Editing a minibinder against adenine deaminase

The target is adenine deaminase from Gammaproteobacteria, possibly a single domain of it: MPCNLRPGKRYRVIDVIHNELITHSHSSVYSENGFDRDDVSFIAVLERYGQRLAPACGLLGGFGLNEGALAATVSHDSHNIVVIGRSAEEMALAVNQVIQDGGGLCVVRNGQVQSHLPLPIAGLMSTDTAQLLAEQIDALKAAARECGPLPDEPFIQMAFLSLPVIPALKLTSQGLFDGEKFAFTTLEVTE

The starting minibinder: HNSYVPFAGLFEAYEAGKLDEFEDQFDRMEELAERIIAGEDDDIEELEDELRDIAADVLMRWALR

Co-folded model of the target and the binder:
């Protein structure tokens, strides 16, 4: 379990609108049989240099990830990795690959890294030729599409899930942020 | 140093010429990348931070237009 969820509780969900930067803030009840929705995956934001011991964790709905995990270095906060996934094991594998690469993008499925793209210059740029990079991006997107019906640009969409200035609900390295109230909030919904 | 292609998420838009308004920003990012790879500067982390700041600004402005 990537997040410490307890059965019988309601948790906030970052609901993705495909190919849009804004999200909805909704919720889902967690039970012994999982969530009361079938489209919930985990999302985490980690600092690349280990300044925080624990990742910030949240729930993501509507992204279209049916299996596996995706990890990416984010452009707007140079020290962070965003990872989404269905299991802690696959999410860790994706994050570890991005760390090993010195920054980049990664797709994990069936417990294995299916495709990864090192971006060693600041976590954003490659030294490979434009032709080779295009081939690597195509392979990465093909691998990602095998994980489910994702947005057209899943890694761009992921980058904006951690940008709190864009409403409604986003996940930062410091926690879950409610952009409408301009304040951090809790994962568990309490009345 | 064969290609300092802007971050992979905008690669197709960059190749299609859809990011021409950011030409100066991409020129600066390439200059920073060349200096980072050359390793001749004293504080590579500062260069990387500037590169990331420019990239974040481009991505934000492109997405919000």
């Amino acid at each position: 379990m990537p997040c410490n969820l307890r059965p019988g509780k309601r948790y906030r969900v970052i609901d993705v609108i495909h190919n849009e930067l804004i999200t909805h803030s909704h919720s889902s009840v967690y039970s012994e049989n999982g969530f009361d929705r079938d489209d919930v995956s985990f999302i985490a934001v980690l600092e690349r240099y280990g300044q925080r011991l624990a990742p910030a964790c949240g729930l993501l709905g509507g992204f279209g990830l049916n299996e596996g995990a995706l990890a990416a270095t984010v452009s707007h906060d140079s020290h962070n990795i965003v990872v989404i996934g269905r299991s802690a094991e696959e999410m860790a594998l994706a994050v570890n690959q991005v760390i090993q690469d010195g920054g980049g993008l990664c797709v994990v499925r069936n417990g294995q890294v299916q495709s990864h793209l090192p971006l060693p210059i600041a976590g954003l740029m490659s030294t490979d030729t434009a032709q080779l990079l295009a081939e690597q991006i195509d392979a990465l997107k093909a691998a990602a599409r095998e994980c489910g019906p994702l947005p057209d640009e899943p890694f761009i969409q992921m980058a904006f899930l951690s940008l709190p200035v864009i409403p409604a609900l986003k996940l930062t390295s410091q926690g879950l942020f409610d952009g409408e109230k301009f304040a951090f909030t809790t994962l568990e919904v309490t009345e | 140093h064969n290609s300092y292609v802007p971050f992979a998420g905008l690669f197709e838009a960059y190749e299609a010429g859809k990011l021409d308004e950011f030409e100066d920003q991409f020129d600066r990012m390439e200059e920073l990348a060349e200096r980072i790879i050359a390793g001749e500067d004293d504080d590579i982390e500062e260069l990387e931070d500037e590169l990331r700041d420019i990239a974040a600004d481009v991505l934000m402005r492109w997405a919000l237009r």

All structures and changes in binding here are computed, and none has been confirmed by measurement.

Q: Is binding preserved in the mutant with binder edits V5G, F7Q and I37D?

A: Yes, predicted binding is essentially preserved, and the starting design remains the running best. Loop position 5 gives up its packing on target L133, neighbouring position 7 moves from target L124 to S75, and position 37 in helix 2 keeps target T127 but loses I121. The contacts don't explain why shedding these hydrophobic interactions costs so little.

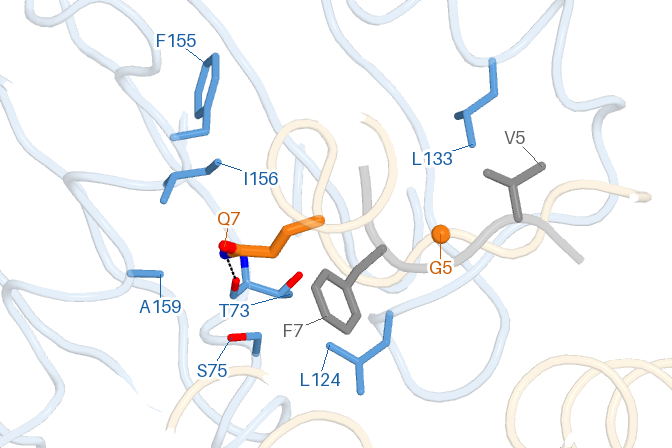
F7Q and V5G near target S75, L124 and L133, with old side chains gray, new ones orange and target residues blue. Throughout, dashed lines are the polar contacts of just the one model drawn; the discussion ignores those that don't recur across predictions.

Q: Is G9L an upgrade?

A: Yes, a predicted upgrade, and it becomes the running best. Glycine in this loop only grazes the target, whereas leucine rests against target F155 and I156, probably covering an unused hydrophobic patch. Binder A8 also gains contact with target L119 and a backbone hydrogen bond to L124.

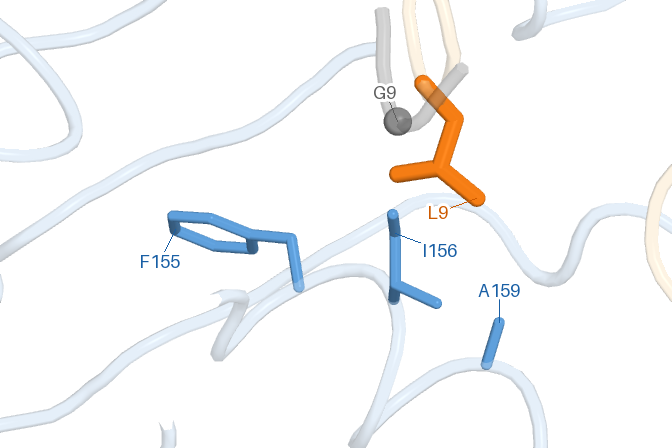
G9L beside target F155, I156 and A159.

Q: Does the Y4K, V5Y mutant gain or lose affinity compared with the running best?

A: It gains predicted affinity, and both loop edits are kept. Valine at 5 was by now hardly in contact, while the larger tyrosine lies across target I121, M125 and T127. K4 only brushes the target, so the ring is the likelier contributor, though neither edit is tried alone.

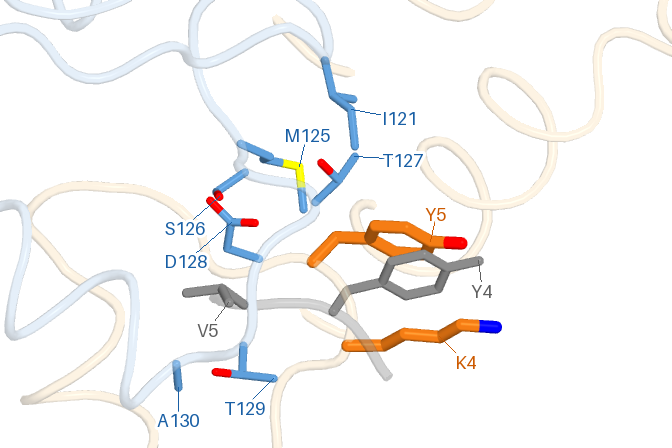
V5Y and Y4K near target I121, M125, S126 and T127.

Q: Do A8S, M29L and R52M improve or worsen binding?

A: They worsen predicted binding greatly and are dropped. S8 adds a hydrogen bond to the target backbone, and L29 meets target M125 as methionine did. In helix 3, M52 stays against the target but cannot make arginine's hydrogen bonds to target Y49, S78 and H79. That loss is a plausible cause, although the edits can't be separated.

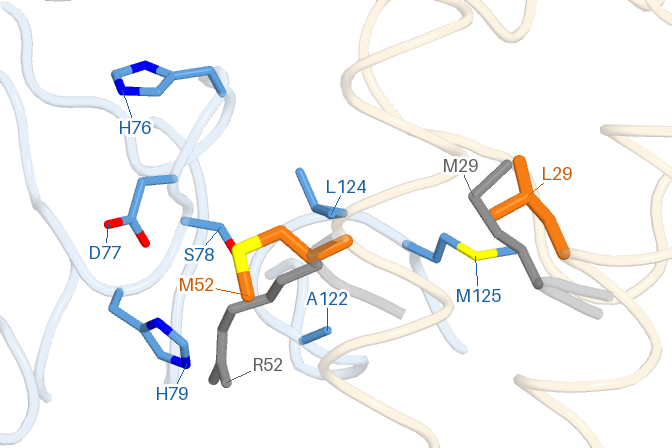
R52M and M29L near target S78, H79 and M125.

Q: Where does the E12M, I37M, D49T mutant belong: stronger binder, weaker binder or no change?

A: A much weaker binder by prediction, so the running best stands. M12 in helix 1 reaches target I137, F155 and I156, and M37 adds target T127. But binder L9 loses target I156, and T49 in helix 3 lacks aspartate's hydrogen bond to target H79. Methionine at 12 may be competing for the patch L9 already covers.

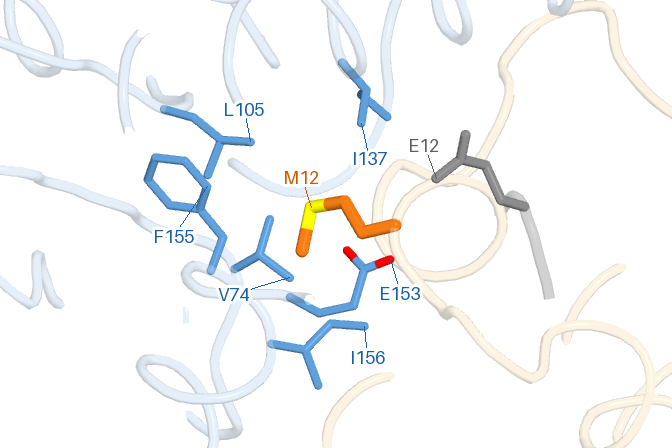
E12M near target I137, F155 and I156, with the old binder laid onto the new pose.

Q: Is binding preserved with E12V, D49K and L59V?

A: No, predicted binding is sharply reduced, and none is kept. Neither V12 nor K49 holds a lasting contact, so the bond from position 49 to target H79 disappears again. In helix 3, the shorter V59 keeps target F160 but no longer reaches S75. Any of these could contribute.

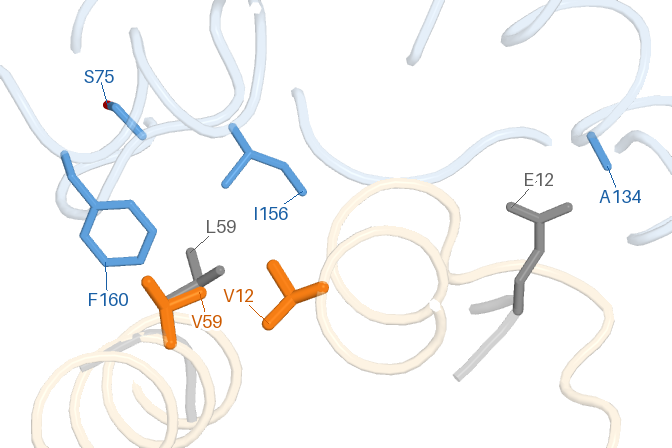
L59V and E12V near target S75, A134 and F160.

Q: Is A8K with L51F an upgrade?

A: No, it is a large predicted downgrade and is discarded. Binder A8 sat against target L119, and L51 in helix 3 against target A122, L124 and M125. A charged lysine or a bulky ring may fit these nonpolar sites poorly, but the mutant has no reliably modelled placement, so its contacts can't be read.

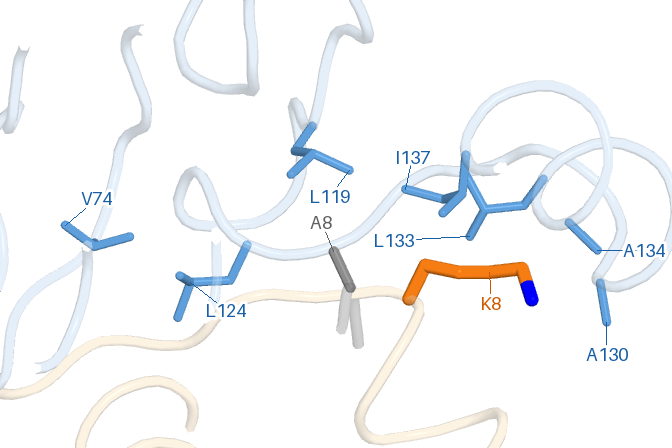
A8K near target L119, L124 and L133.

Q: Does the F7M, E12L mutant gain or lose affinity?

A: It loses a great deal of predicted affinity and is set aside. M7 keeps target M125 but loses L124. L12 settles on target I156, while binder L9 comes off both F155 and I156. This resembles the competition suggested for E12M, though it can't explain the E12V mutant, where valine holds no contact.

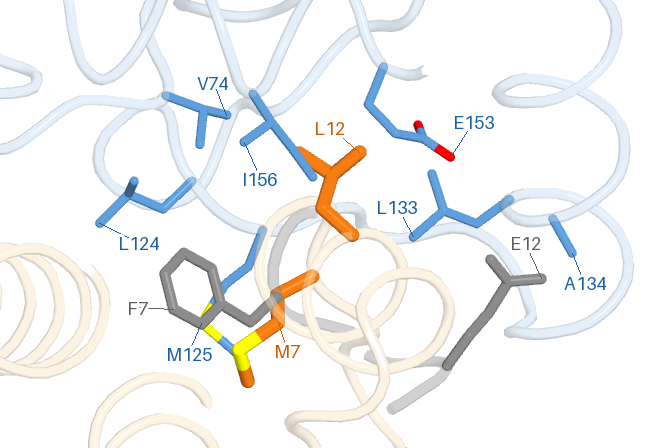
F7M and E12L near target L124, M125 and I156.

Q: Does I37L improve or worsen binding?

A: Neither; it looks neutral in the prediction, and isoleucine stays. Leucine keeps target I121 and adds T127, while binder L51 loses target L124. The site seems to accept either shape of hydrophobic side chain.

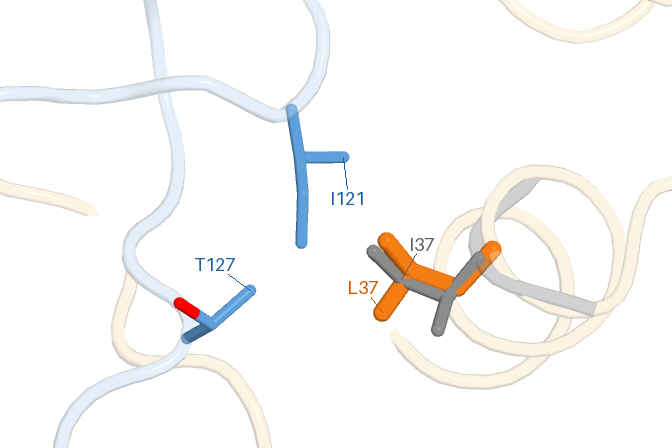
I37L beside target I121 and T127.

Q: Is the Y5H, A8P, W62Y mutant stronger, weaker or unchanged?

A: Much weaker by prediction, and it is not kept. H5 retains target I121 and bonds to the S126 backbone, but loses M125 and T127. P8 adds target L117 and L133, yet proline has no amide hydrogen and the backbone bond to L124 goes. In helix 3, Y62 loses tryptophan's hold on target I156 and F160. The blame can't be placed on one edit.

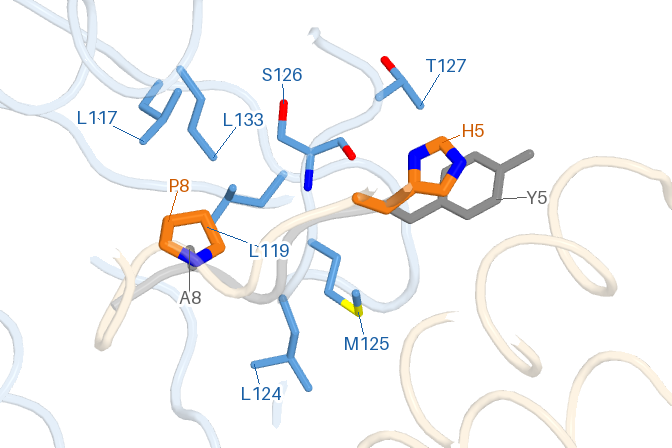
A8P and Y5H near target L117, L119, L124 and S126.

Q: Is binding preserved with P6H, A56F and M60F?

A: Preserved and improved, by prediction, making this the running best. H6 keeps the loop's backbone bond to target S126. In helix 3, alanine at 56 touched only target H76, and phenylalanine adds V74, S75 and A159. F60 trades methionine's contact with target L163 for L21, F160 and I166. The two rings plausibly fill out a largely nonpolar surface, though the credit belongs to the trio. The bond from binder D49 to target H79 is lost here too, so it appears dispensable.

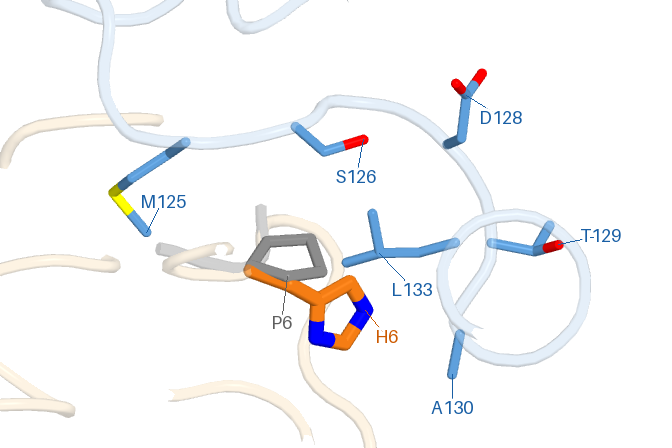
P6H near target S126, A130 and L133.

Q: Is A8W an upgrade?

A: No, a steep predicted downgrade, so alanine stays. Tryptophan keeps the backbone bond and adds packing on target V74, L105 and L124, but binder L9 loses target F155 and binder L64 loses target L21. Despite its extra contacts, the ring is probably too large to let the rest of the binder sit well.

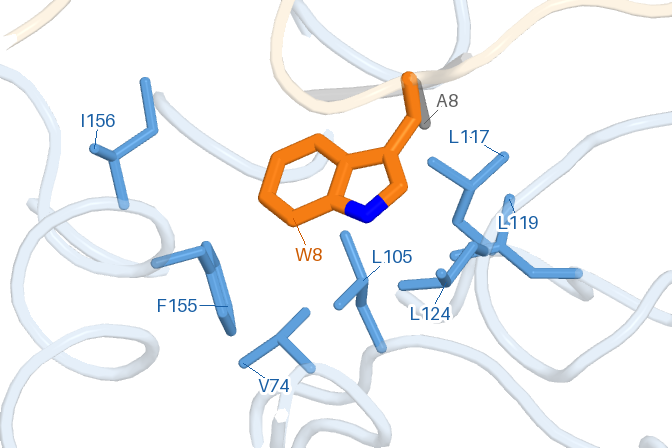
A8W among target V74, L105, L119 and L124.

Q: Does I37L gain or lose affinity on the current running best?

A: Neither; predicted affinity is conserved, and the edit is not adopted. Leucine again adds target T127 to the contact with I121, without evident benefit.

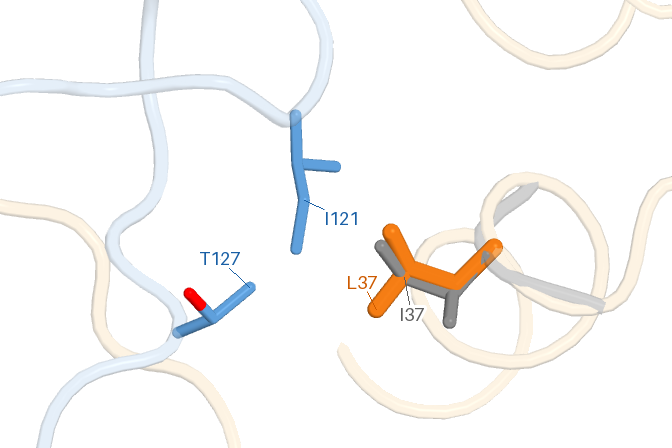
I37L next to target I121 and T127.

Q: Do A8P, E23D and I37L improve or worsen binding?

A: Neither; they are computed to be about neutral, leaving the running best unchanged. Position 23 in helix 2 has no lasting target contact, and L37 behaves as before. P8 forfeits the backbone bond to target L124 but nestles against L117, L119, L133 and I137, which may compensate. Proline is tolerated here, which shifts suspicion in the earlier A8P mutant toward Y5H or W62Y, although the background differs.

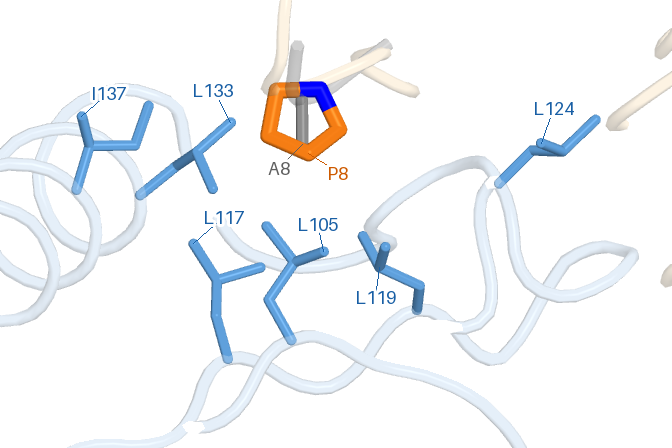
A8P among target L117, L119, L133 and I137.

Q: Is the S3H, A63V, L64Q mutant stronger, weaker or unchanged?

A: A stronger binder by prediction, and all three edits carry forward. Loop position 3 stays clear of the target. At the end of helix 3, V63 keeps target L21 but loses F160, and Q64 only skims L21, where leucine packed. Elsewhere, binder I36 gains target I121 and binder L51 regains target L124. The edited residues' own contacts don't explain the gain.

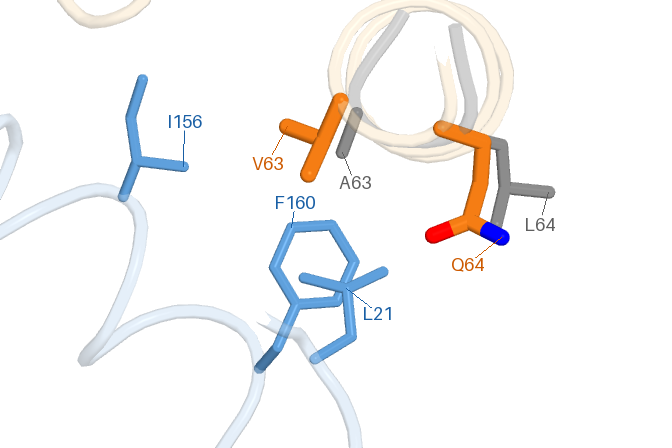
A63V and L64Q near target L21, I156 and F160.

Q: Is binding preserved with F11V and E48Q?

A: Yes, essentially preserved in the prediction, and the running best stays. In helix 1, the smaller V11 loses target I137 but still covers A130, L133 and A134. Q48 in helix 3 meets target A122 as glutamate did, suggesting that the charge matters little.

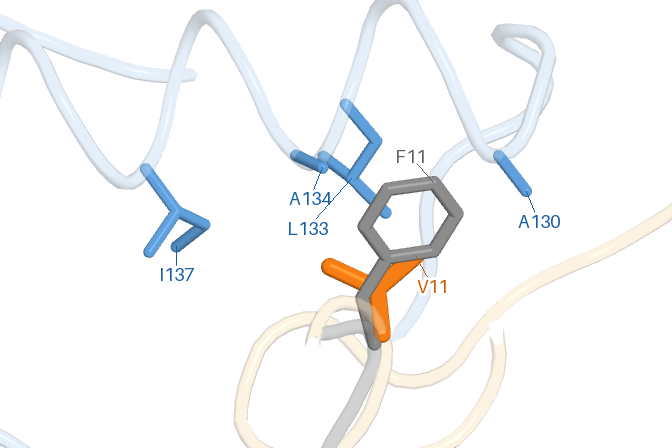
F11V against target A130, L133, A134 and I137.

Q: Is the Y5F, L9R, F11Y mutant an upgrade?

A: No, a large predicted downgrade, and it is dropped. R9 forms a salt bridge with target E153 but abandons V74, F155 and I156. Y11 retains only target A130, and F5 moves from target I121 and T127 to M125. The binder shifts, and H6 loses its backbone bond to target S126. Polar groups at 9 and 11 probably suit these hydrophobic patches poorly, though no edit is isolated.

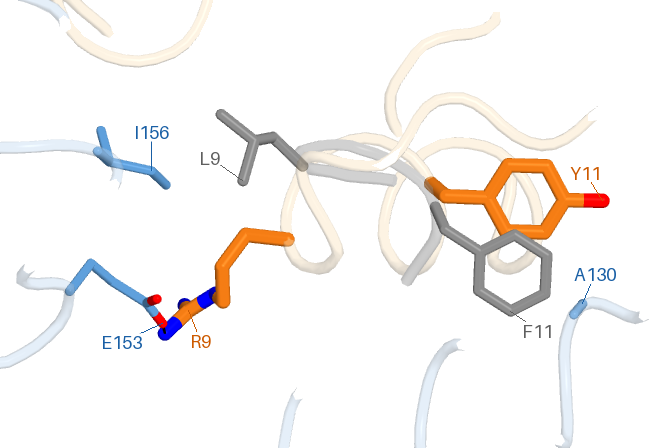
L9R and F11Y near target A130, E153 and I156, with the old binder laid onto the new pose.

The best design overall carries S3H, Y4K, V5Y, P6H, G9L, A56F, M60F, A63V and L64Q. It has a confidently modelled interface and is predicted to bind far better than the start.

Its sequence: HNHKYHFALLFEAYEAGKLDEFEDQFDRMEELAERIIAGEDDDIEELEDELRDIAFDVLFRWVQR

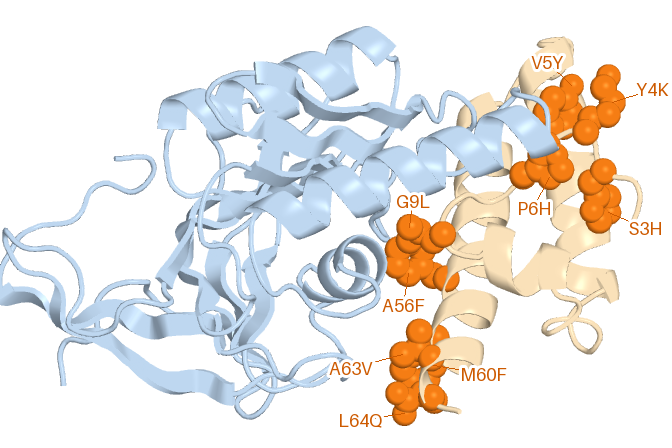
The final complex, with the target pale blue, the binder pale orange and side chains that differ from the start as orange spheres.

The predictions favor a binder that covers this target's hydrophobic patches with well-sized side chains. In the binder's opening loop, the clearest preference is leucine at 9, against target V74, F155 and I156. Tyrosine at 5 lies over target I121 and T127, and positions 6 and 8 make backbone bonds to target S126 and L124. Position 8 wants something compact, with alanine kept and proline tolerated once. Position 11 accepts phenylalanine or valine on the target helix around L133, and 37 accepts isoleucine or leucine beside target I121. Along helix 3, the favored design has leucine at 51, arginine at 52 bonding to the target A122 backbone, and phenylalanines at 56 and 60 by target H76 and F160.

The clearest thing to avoid is tryptophan at 8. Lysine at 8, arginine at 9, hydrophobic replacements for E12 and methionine at 52 also call for caution, though each fares poorly only in combination with other edits. Added contacts tend to disappoint in these predictions when they pull binder L9 off its patch.